Q: The target is a putative bacterial ATP/GTP-binding protein: MTWASRSEGTGQTSTPEELLGAAHAACFSMAFAKVLGDEGTPPETIQATAAVTFSQGTGITGSHLLVSATVPGLTSERFAELAEQAKQNCPVSVALAGVTVTLEASLA

The starting antibody Fv, numbered sequentially along each chain, is: VH: EVQLVQSGAEVKKPGSSVKVSCKASGGSLRDYSISWVRQAPGQGLEWMGVIIPLFDKTNYAQKFQGRVTITADESTSTAYMELSSLRSEDTAVYYCARRDVAGGGGGLRVYWGQGTLVTVSS VL: NFMLTQPHSVSESPGKTVTISCTRSSGDIGNHYVQWYQQRPGSAPTTVIYDNSNRPSGVPDRFSGSIDSSSNSASLTISGLKTEDEADYYCQSSASASFLWVFGGGTKLTVL

A: Every structure here, and every gain, loss or tie, is a computed estimate rather than a measurement.

Q: What does light Phe99Trp, in CDR-L3, do?

A: It outperforms the starting design in silico and becomes the baseline. The phenylalanine rests against the target's Leu66, Glu104 and Ser106. Tryptophan keeps those contacts, reaches target Ser68 and hydrogen bonds to the backbone of target Val67. Its larger ring carries an NH donor that phenylalanine lacks, which probably suits this exposed strand. Elsewhere, heavy Val101 settles against target Thr49, while heavy Gly107 loses its backbone hydrogen bond with target Val52.

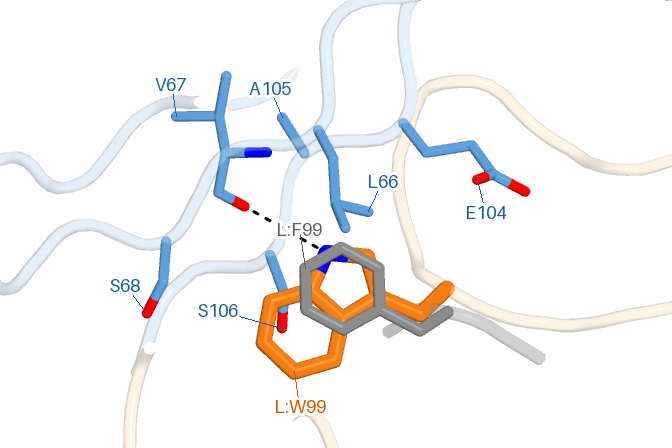
Light Phe99Trp, with the old side chain in gray, the new one in orange, and target residues including Leu66, Val67, Ser68 and Glu104 in blue. Throughout, dashed lines are the polar contacts of just the one model drawn; the description keeps to bonds found in a majority of the models.

Q: How does heavy Phe55Arg, in CDR-H2, compare?

A: It underperforms the baseline in silico by a wide margin. The phenylalanine spans two target strands, touching Gln47, Ala48 and Thr49 on one and Leu66, Val67 and Ser68 on the other. With arginine, the antibody cannot be placed reliably, so its new contacts are unknown. A flexible, charged side chain is plausibly a poor substitute for that flat ring.

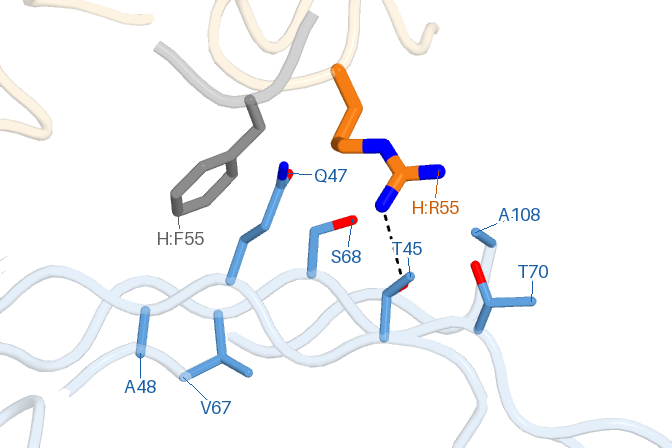
Heavy Phe55Arg, with target residues including Gln47, Ala48, Val67 and Ser68.

Q: What about light Ser96Asp, in CDR-L3?

A: It comes out about level in silico, so serine stays. The serine forms a backbone-to-backbone hydrogen bond with target Ala105, whereas aspartate only grazes target Leu103 and Ala105. The contacts don't explain why losing that bond carries no clear cost.

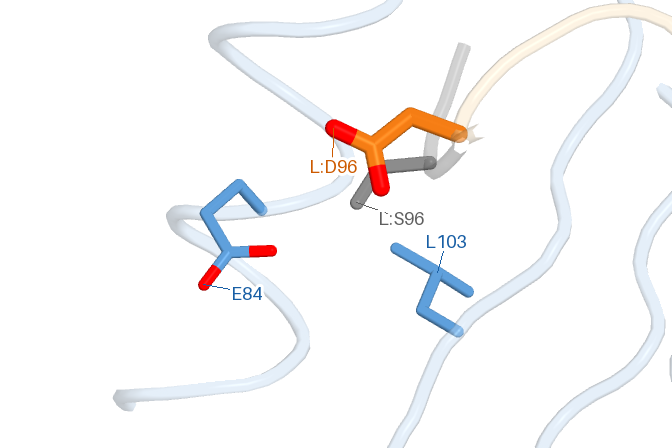
Light Ser96Asp, with target Glu84 and Leu103.

Q: What happens with heavy Ile52Thr, in CDR-H2?

A: In silico, it greatly underperforms the baseline. Isoleucine makes a hydrophobic contact with target Leu66, while the smaller, more polar threonine finds no lasting partner on the target. Heavy Phe55 also comes away from target Val67 and Ser68, and heavy Val101 stops leaning on target Thr49, although heavy Gly107 regains its backbone bond with target Val52. The isoleucine may therefore both cover Leu66 and help position its own neighbours.

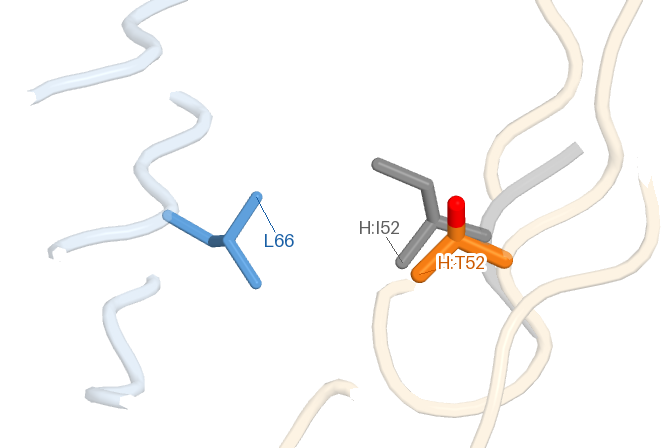
Heavy Ile52Thr, with target Leu66.

Q: And heavy Ala102Arg, in CDR-H3?

A: This mutation outperforms the baseline in silico and is carried forward with light Trp99. Alanine and arginine both merely brush the target's Thr49, Ala50 and Ala51, so the contacts don't account for the gain. A positive charge might complement nearby acidic residues such as target Glu8, but that is conjecture.

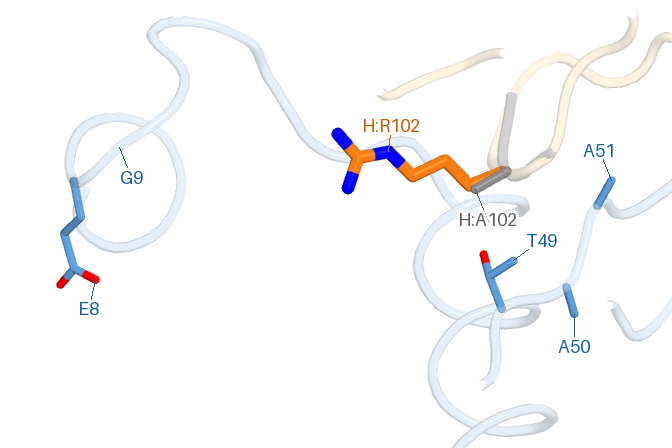
Heavy Ala102Arg, with target Glu8, Gly9, Thr49, Ala50 and Ala51.

Q: How does light Asn54Gln, in CDR-L2, fare?

A: It outperforms in silico and joins the baseline. Asparagine skims target Thr53, and the longer glutamine instead skims target Phe54, Ser55 and Thr61. The firmer changes lie elsewhere. Light Tyr33 leaves target Thr100 to lie against target Glu104 and hydrogen bond with it, and light Asp51 closes in on target Thr53. Heavy Gly105 loses a backbone bond with target Val52. The benefit may come from this rearrangement more than from the glutamine's own contacts.

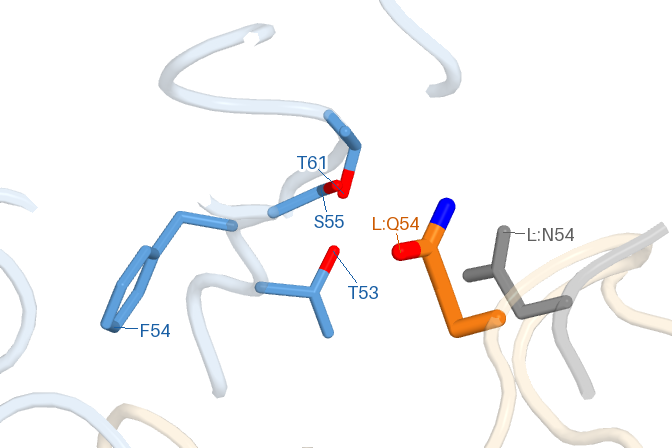
Light Asn54Gln, with target Thr53, Phe54, Ser55 and Thr61.

Q: What is the effect of heavy Gly105Ile, in CDR-H3?

A: The variant underperforms in silico, and glycine is kept. Glycine lightly touches target Glu17 and Phe54, but isoleucine holds no consistent contact. Heavy Gly104 gains a backbone bond with target Val52, yet heavy Val101 no longer nestles against target Thr49, and light Tyr33 moves from target Glu104 back to Thr100. A branched side chain may restrict a loop that relies on glycine's flexibility.

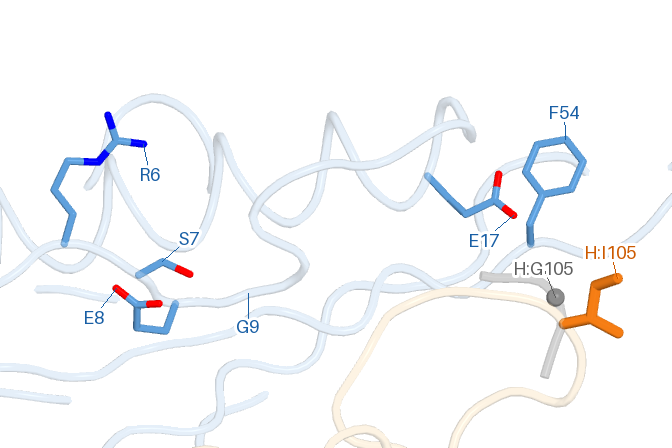
Heavy Gly105Ile, with target residues including Arg6, Glu17 and Phe54.

Q: Where does light Ala95Ser, in CDR-L3, come out?

A: It roughly matches the baseline in silico and is not adopted. Either residue makes only glancing contact with target Leu103 and Glu104, so the added hydroxyl appears to find nothing useful to do.

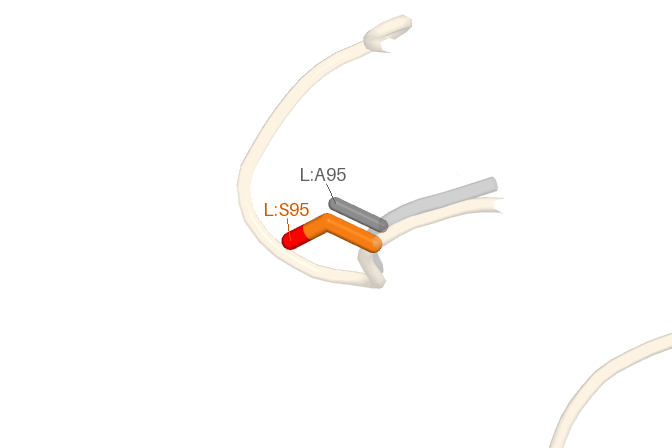
Light Ala95Ser, with no target residue near enough to be drawn.

Q: What does the trial of heavy Leu108Arg, in CDR-H3, show?

A: It underperforms heavily in silico. Leucine lies against target His64. Arginine keeps that contact, adds a hydrogen bond to the histidine and reaches target Thr53, but the antibody shifts on the target. Heavy Arg99 loses its salt bridge with target Glu104, and light Tyr33 leaves that glutamate for target Thr100 and Thr102, while light Ala97 meets target Ser76. The new contacts seem not to repay the disruption around Glu104.

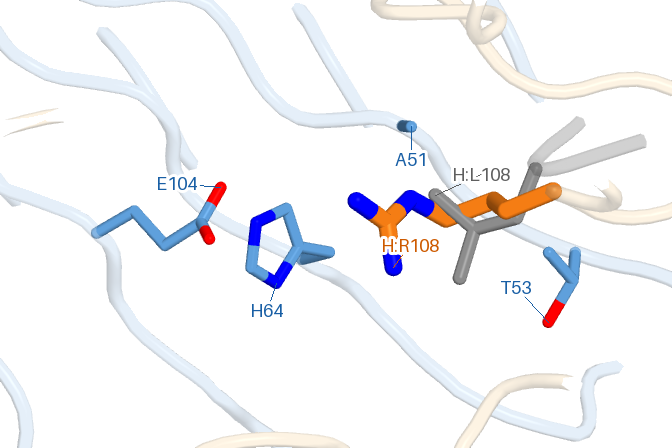
Heavy Leu108Arg, with target Ala51, Thr53, His64 and Glu104.

Q: And heavy Leu108Gln, at the same position?

A: Glutamine also underperforms in silico, though less severely, so leucine remains. It stays against target His64 and adds a hydrogen bond there, and heavy Lys57 gains one with target Gln47. However, light Tyr33 again trades target Glu104 for Thr100, and light Asp51 loses its hydrogen bond to target Thr53. Both polar replacements bond to the histidine while other bonds break, suggesting that nonpolar leucine fits the surrounding network better.

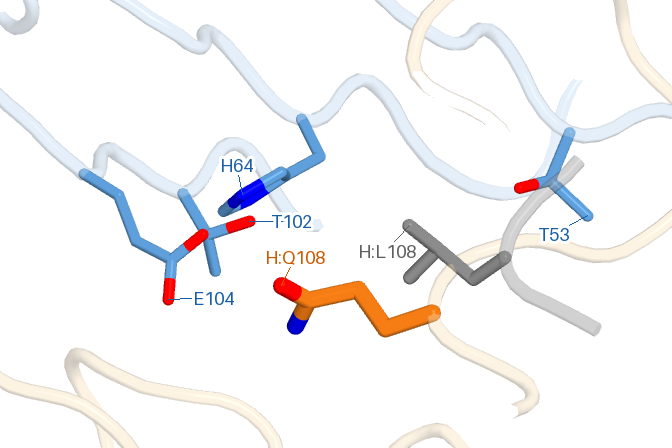
Heavy Leu108Gln, with target Thr53, His64, Thr102 and Glu104.

Q: What comes of light Gly30Ser, in CDR-L1?

A: The result in silico is essentially a tie, and the baseline keeps glycine. Both residues just skirt target Thr100. Heavy Gly105 picks up a backbone bond with target Phe54, without any evident overall benefit.

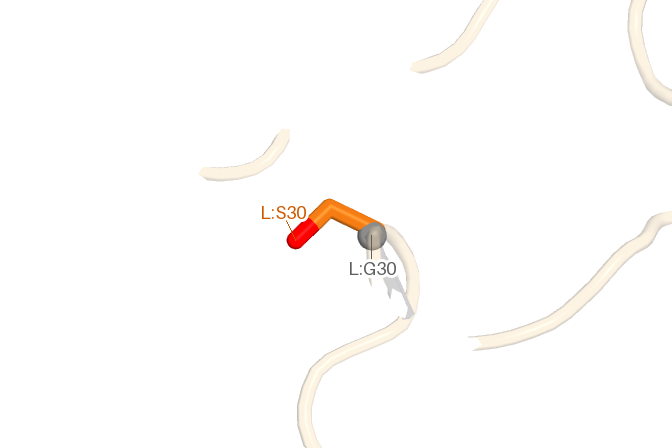
Light Gly30Ser, with no target residue within drawing range.

Q: How about heavy Arg99Phe, in CDR-H3?

A: By a large margin, it underperforms in silico. Arginine forms a salt bridge with target Glu104, whereas phenylalanine has no charge to offer and makes no stable target contact. Heavy Leu108 gains a contact with target Thr53, but leaving the glutamate without its positive partner probably matters much more.

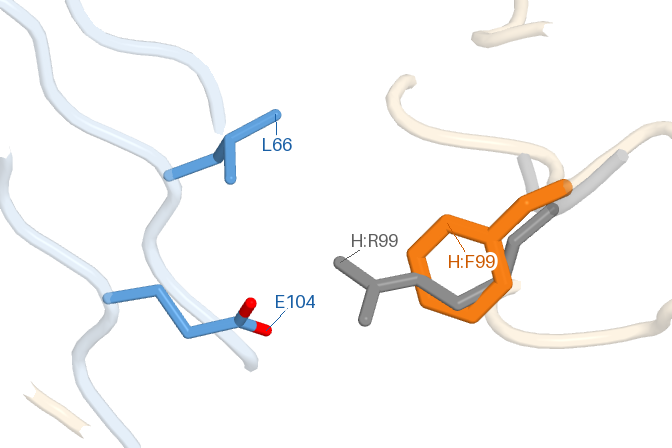
Heavy Arg99Phe, with target Leu66 and Glu104.

Q: Back in CDR-H2, what does heavy Ile52Asn do?

A: It underperforms the baseline in silico. Isoleucine's snug fit against target Leu66 dwindles to a faint touch. Heavy Arg102 gains a salt bridge with target Glu18, and heavy Gly104 gains backbone bonds with target Val52 and Phe54. Against that, heavy Val101 loses its hold on target Thr49, and light Tyr33 its hydrogen bond to target Glu104. Together with the threonine trial, this suggests that target Leu66 prefers a hydrophobic partner here.

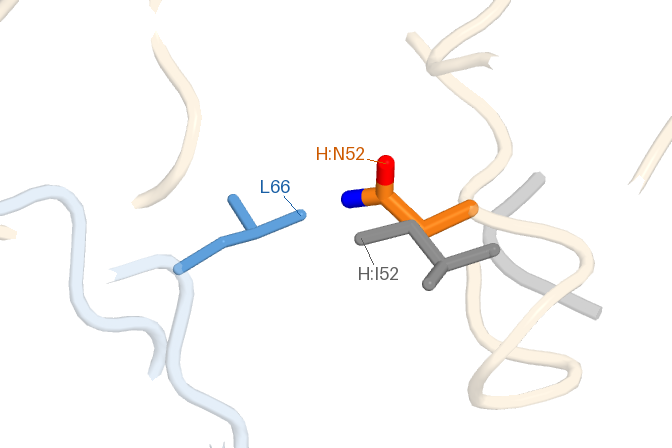
Heavy Ile52Asn, with target Leu66.

Q: What is the outcome for heavy Phe55Gln?

A: It strongly underperforms in silico. Glutamine touches target Gln47 and hydrogen bonds to target Ser68 and the backbone of Leu66, but the ring's broad coverage of both strands is gone. Heavy Val101 lets go of target Thr49, and light Tyr33 loses its bond to target Glu104 while gaining contact with Thr100. Heavy Gly104 bonds to the backbone of target Val52. The added hydrogen bonds apparently cannot replace the aromatic surface.

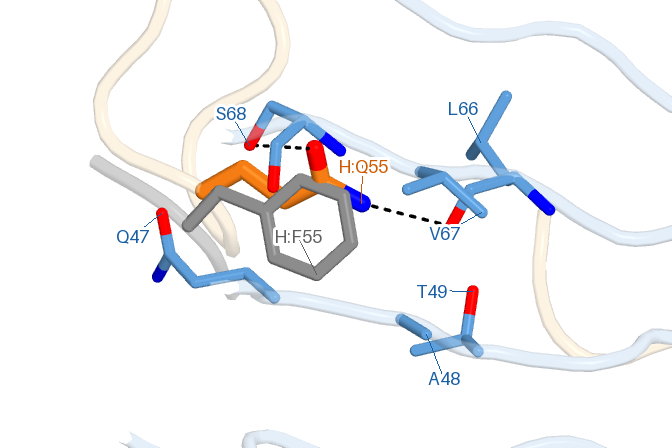
Heavy Phe55Gln, with target Gln47 to Thr49 and Leu66 to Ser68.

Q: And for heavy Phe55Val?

A: This one, too, underperforms in silico by a long way. No trustworthy arrangement of the complex emerges, so there are no new contacts to compare. Valine is hydrophobic, but probably too short to bridge the two target strands as phenylalanine does.

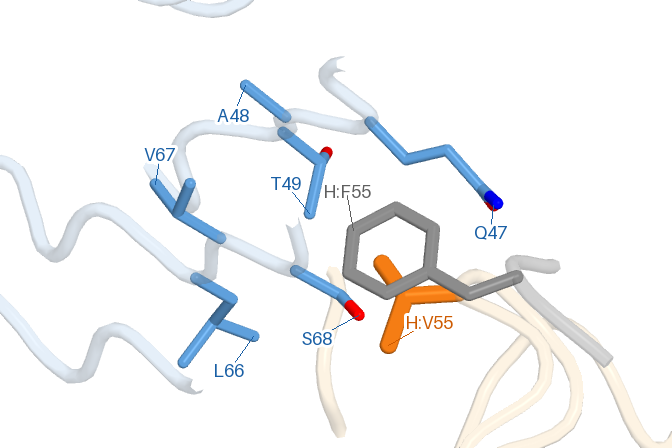
Heavy Phe55Val, with target Gln47 to Thr49 and Leu66 to Ser68.

Q: How does heavy Phe55Leu do?

A: Leucine sharply underperforms in silico, and phenylalanine stays. Of the ring's partners, it keeps only target Gln47 and Leu66, adding a backbone hydrogen bond with Gln47. Heavy Gly104 bonds to the backbone of target Val52 and Phe54, but heavy Val101 parts from target Thr49. Light Tyr33 touches target Thr100 and loses its bond to Glu104. Across these replacements, hydrophobicity alone looks insufficient, and the ring's breadth and flatness probably matter.

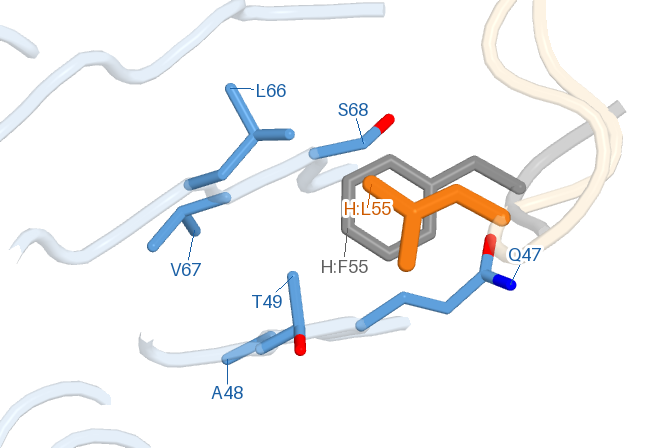
Heavy Phe55Leu, with target Gln47 to Thr49 and Leu66 to Ser68.

Q: What about heavy Gly105Leu, in CDR-H3?

A: In silico it underperforms, leaving the baseline unchanged. Leucine presses against target Phe54, which glycine only brushes. Heavy Arg102 also pairs with target Glu18, heavy Gly104 bonds to the backbone of target Val52, and light Tyr33 meets target Thr100. Yet heavy Val101 loses target Thr49, and light Tyr33 loses its bond to target Glu104. Isoleucine disturbs those same two places, so bulk here may reshape the loop at the expense of more useful contacts.

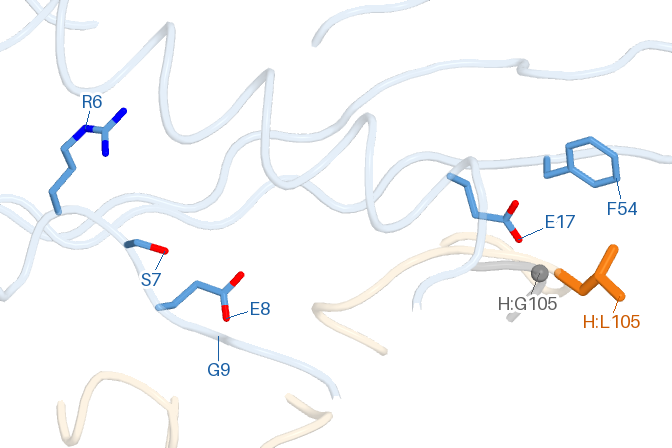
Heavy Gly105Leu, with target residues including Arg6, Glu17 and Phe54.

Q: Which design is the best overall?

A: The one carrying light Phe99Trp, heavy Ala102Arg and light Asn54Gln. It far outperforms the starting design in silico, and its interface is predicted with confidence. Its sequence is: VH: EVQLVQSGAEVKKPGSSVKVSCKASGGSLRDYSISWVRQAPGQGLEWMGVIIPLFDKTNYAQKFQGRVTITADESTSTAYMELSSLRSEDTAVYYCARRDVRGGGGGLRVYWGQGTLVTVSS VL: NFMLTQPHSVSESPGKTVTISCTRSSGDIGNHYVQWYQQRPGSAPTTVIYDNSQRPSGVPDRFSGSIDSSSNSASLTISGLKTEDEADYYCQSSASASWLWVFGGGTKLTVL

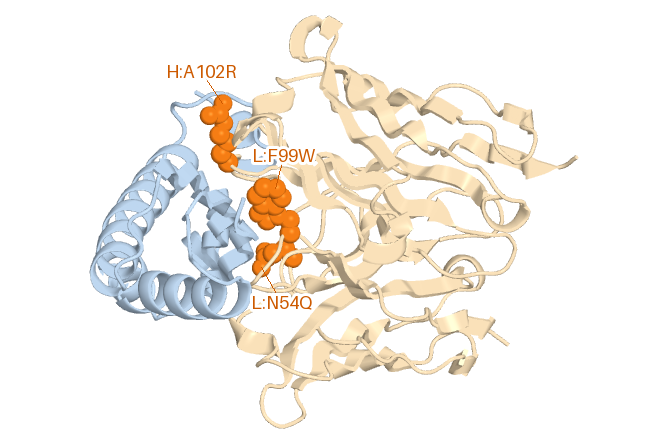
The whole final complex, with the target in pale blue, the binder in pale orange and the side chains that differ from the start as orange spheres.

Q: So what does this target want from a binder?

A: The predictions favor aromatic and hydrophobic cover for the strands around target Leu66. That means a broad ring at heavy Phe55, a nonpolar side chain at heavy Ile52, and light Trp99, which combines a large surface with a hydrogen bond to the backbone of target Val67. Heavy Val101 adds to this patch at target Thr49 and Leu66.

At target Glu104, they favor a positive charge from heavy Arg99, supported by hydrogen bonds from light Tyr33 and Ser94. Target His64 is met by nonpolar heavy Leu108 and by light Asp51, which also bonds to target Thr53. Light Ser96 and Ser98 pair through their backbones with target Ala105. At the fringe, heavy Arg102 and light Gln54 are favored for less certain reasons, while the mutations tried at light positions 30, 95 and 96 make little difference.

The predictions disfavor giving up the ring at heavy 55 or the charge at heavy 99, placing polar residues at heavy 52 or 108, and adding bulk at heavy Gly105. A new hydrogen bond or salt bridge is not enough to raise predicted binding when the contacts at target Thr49 or Glu104 loosen in exchange.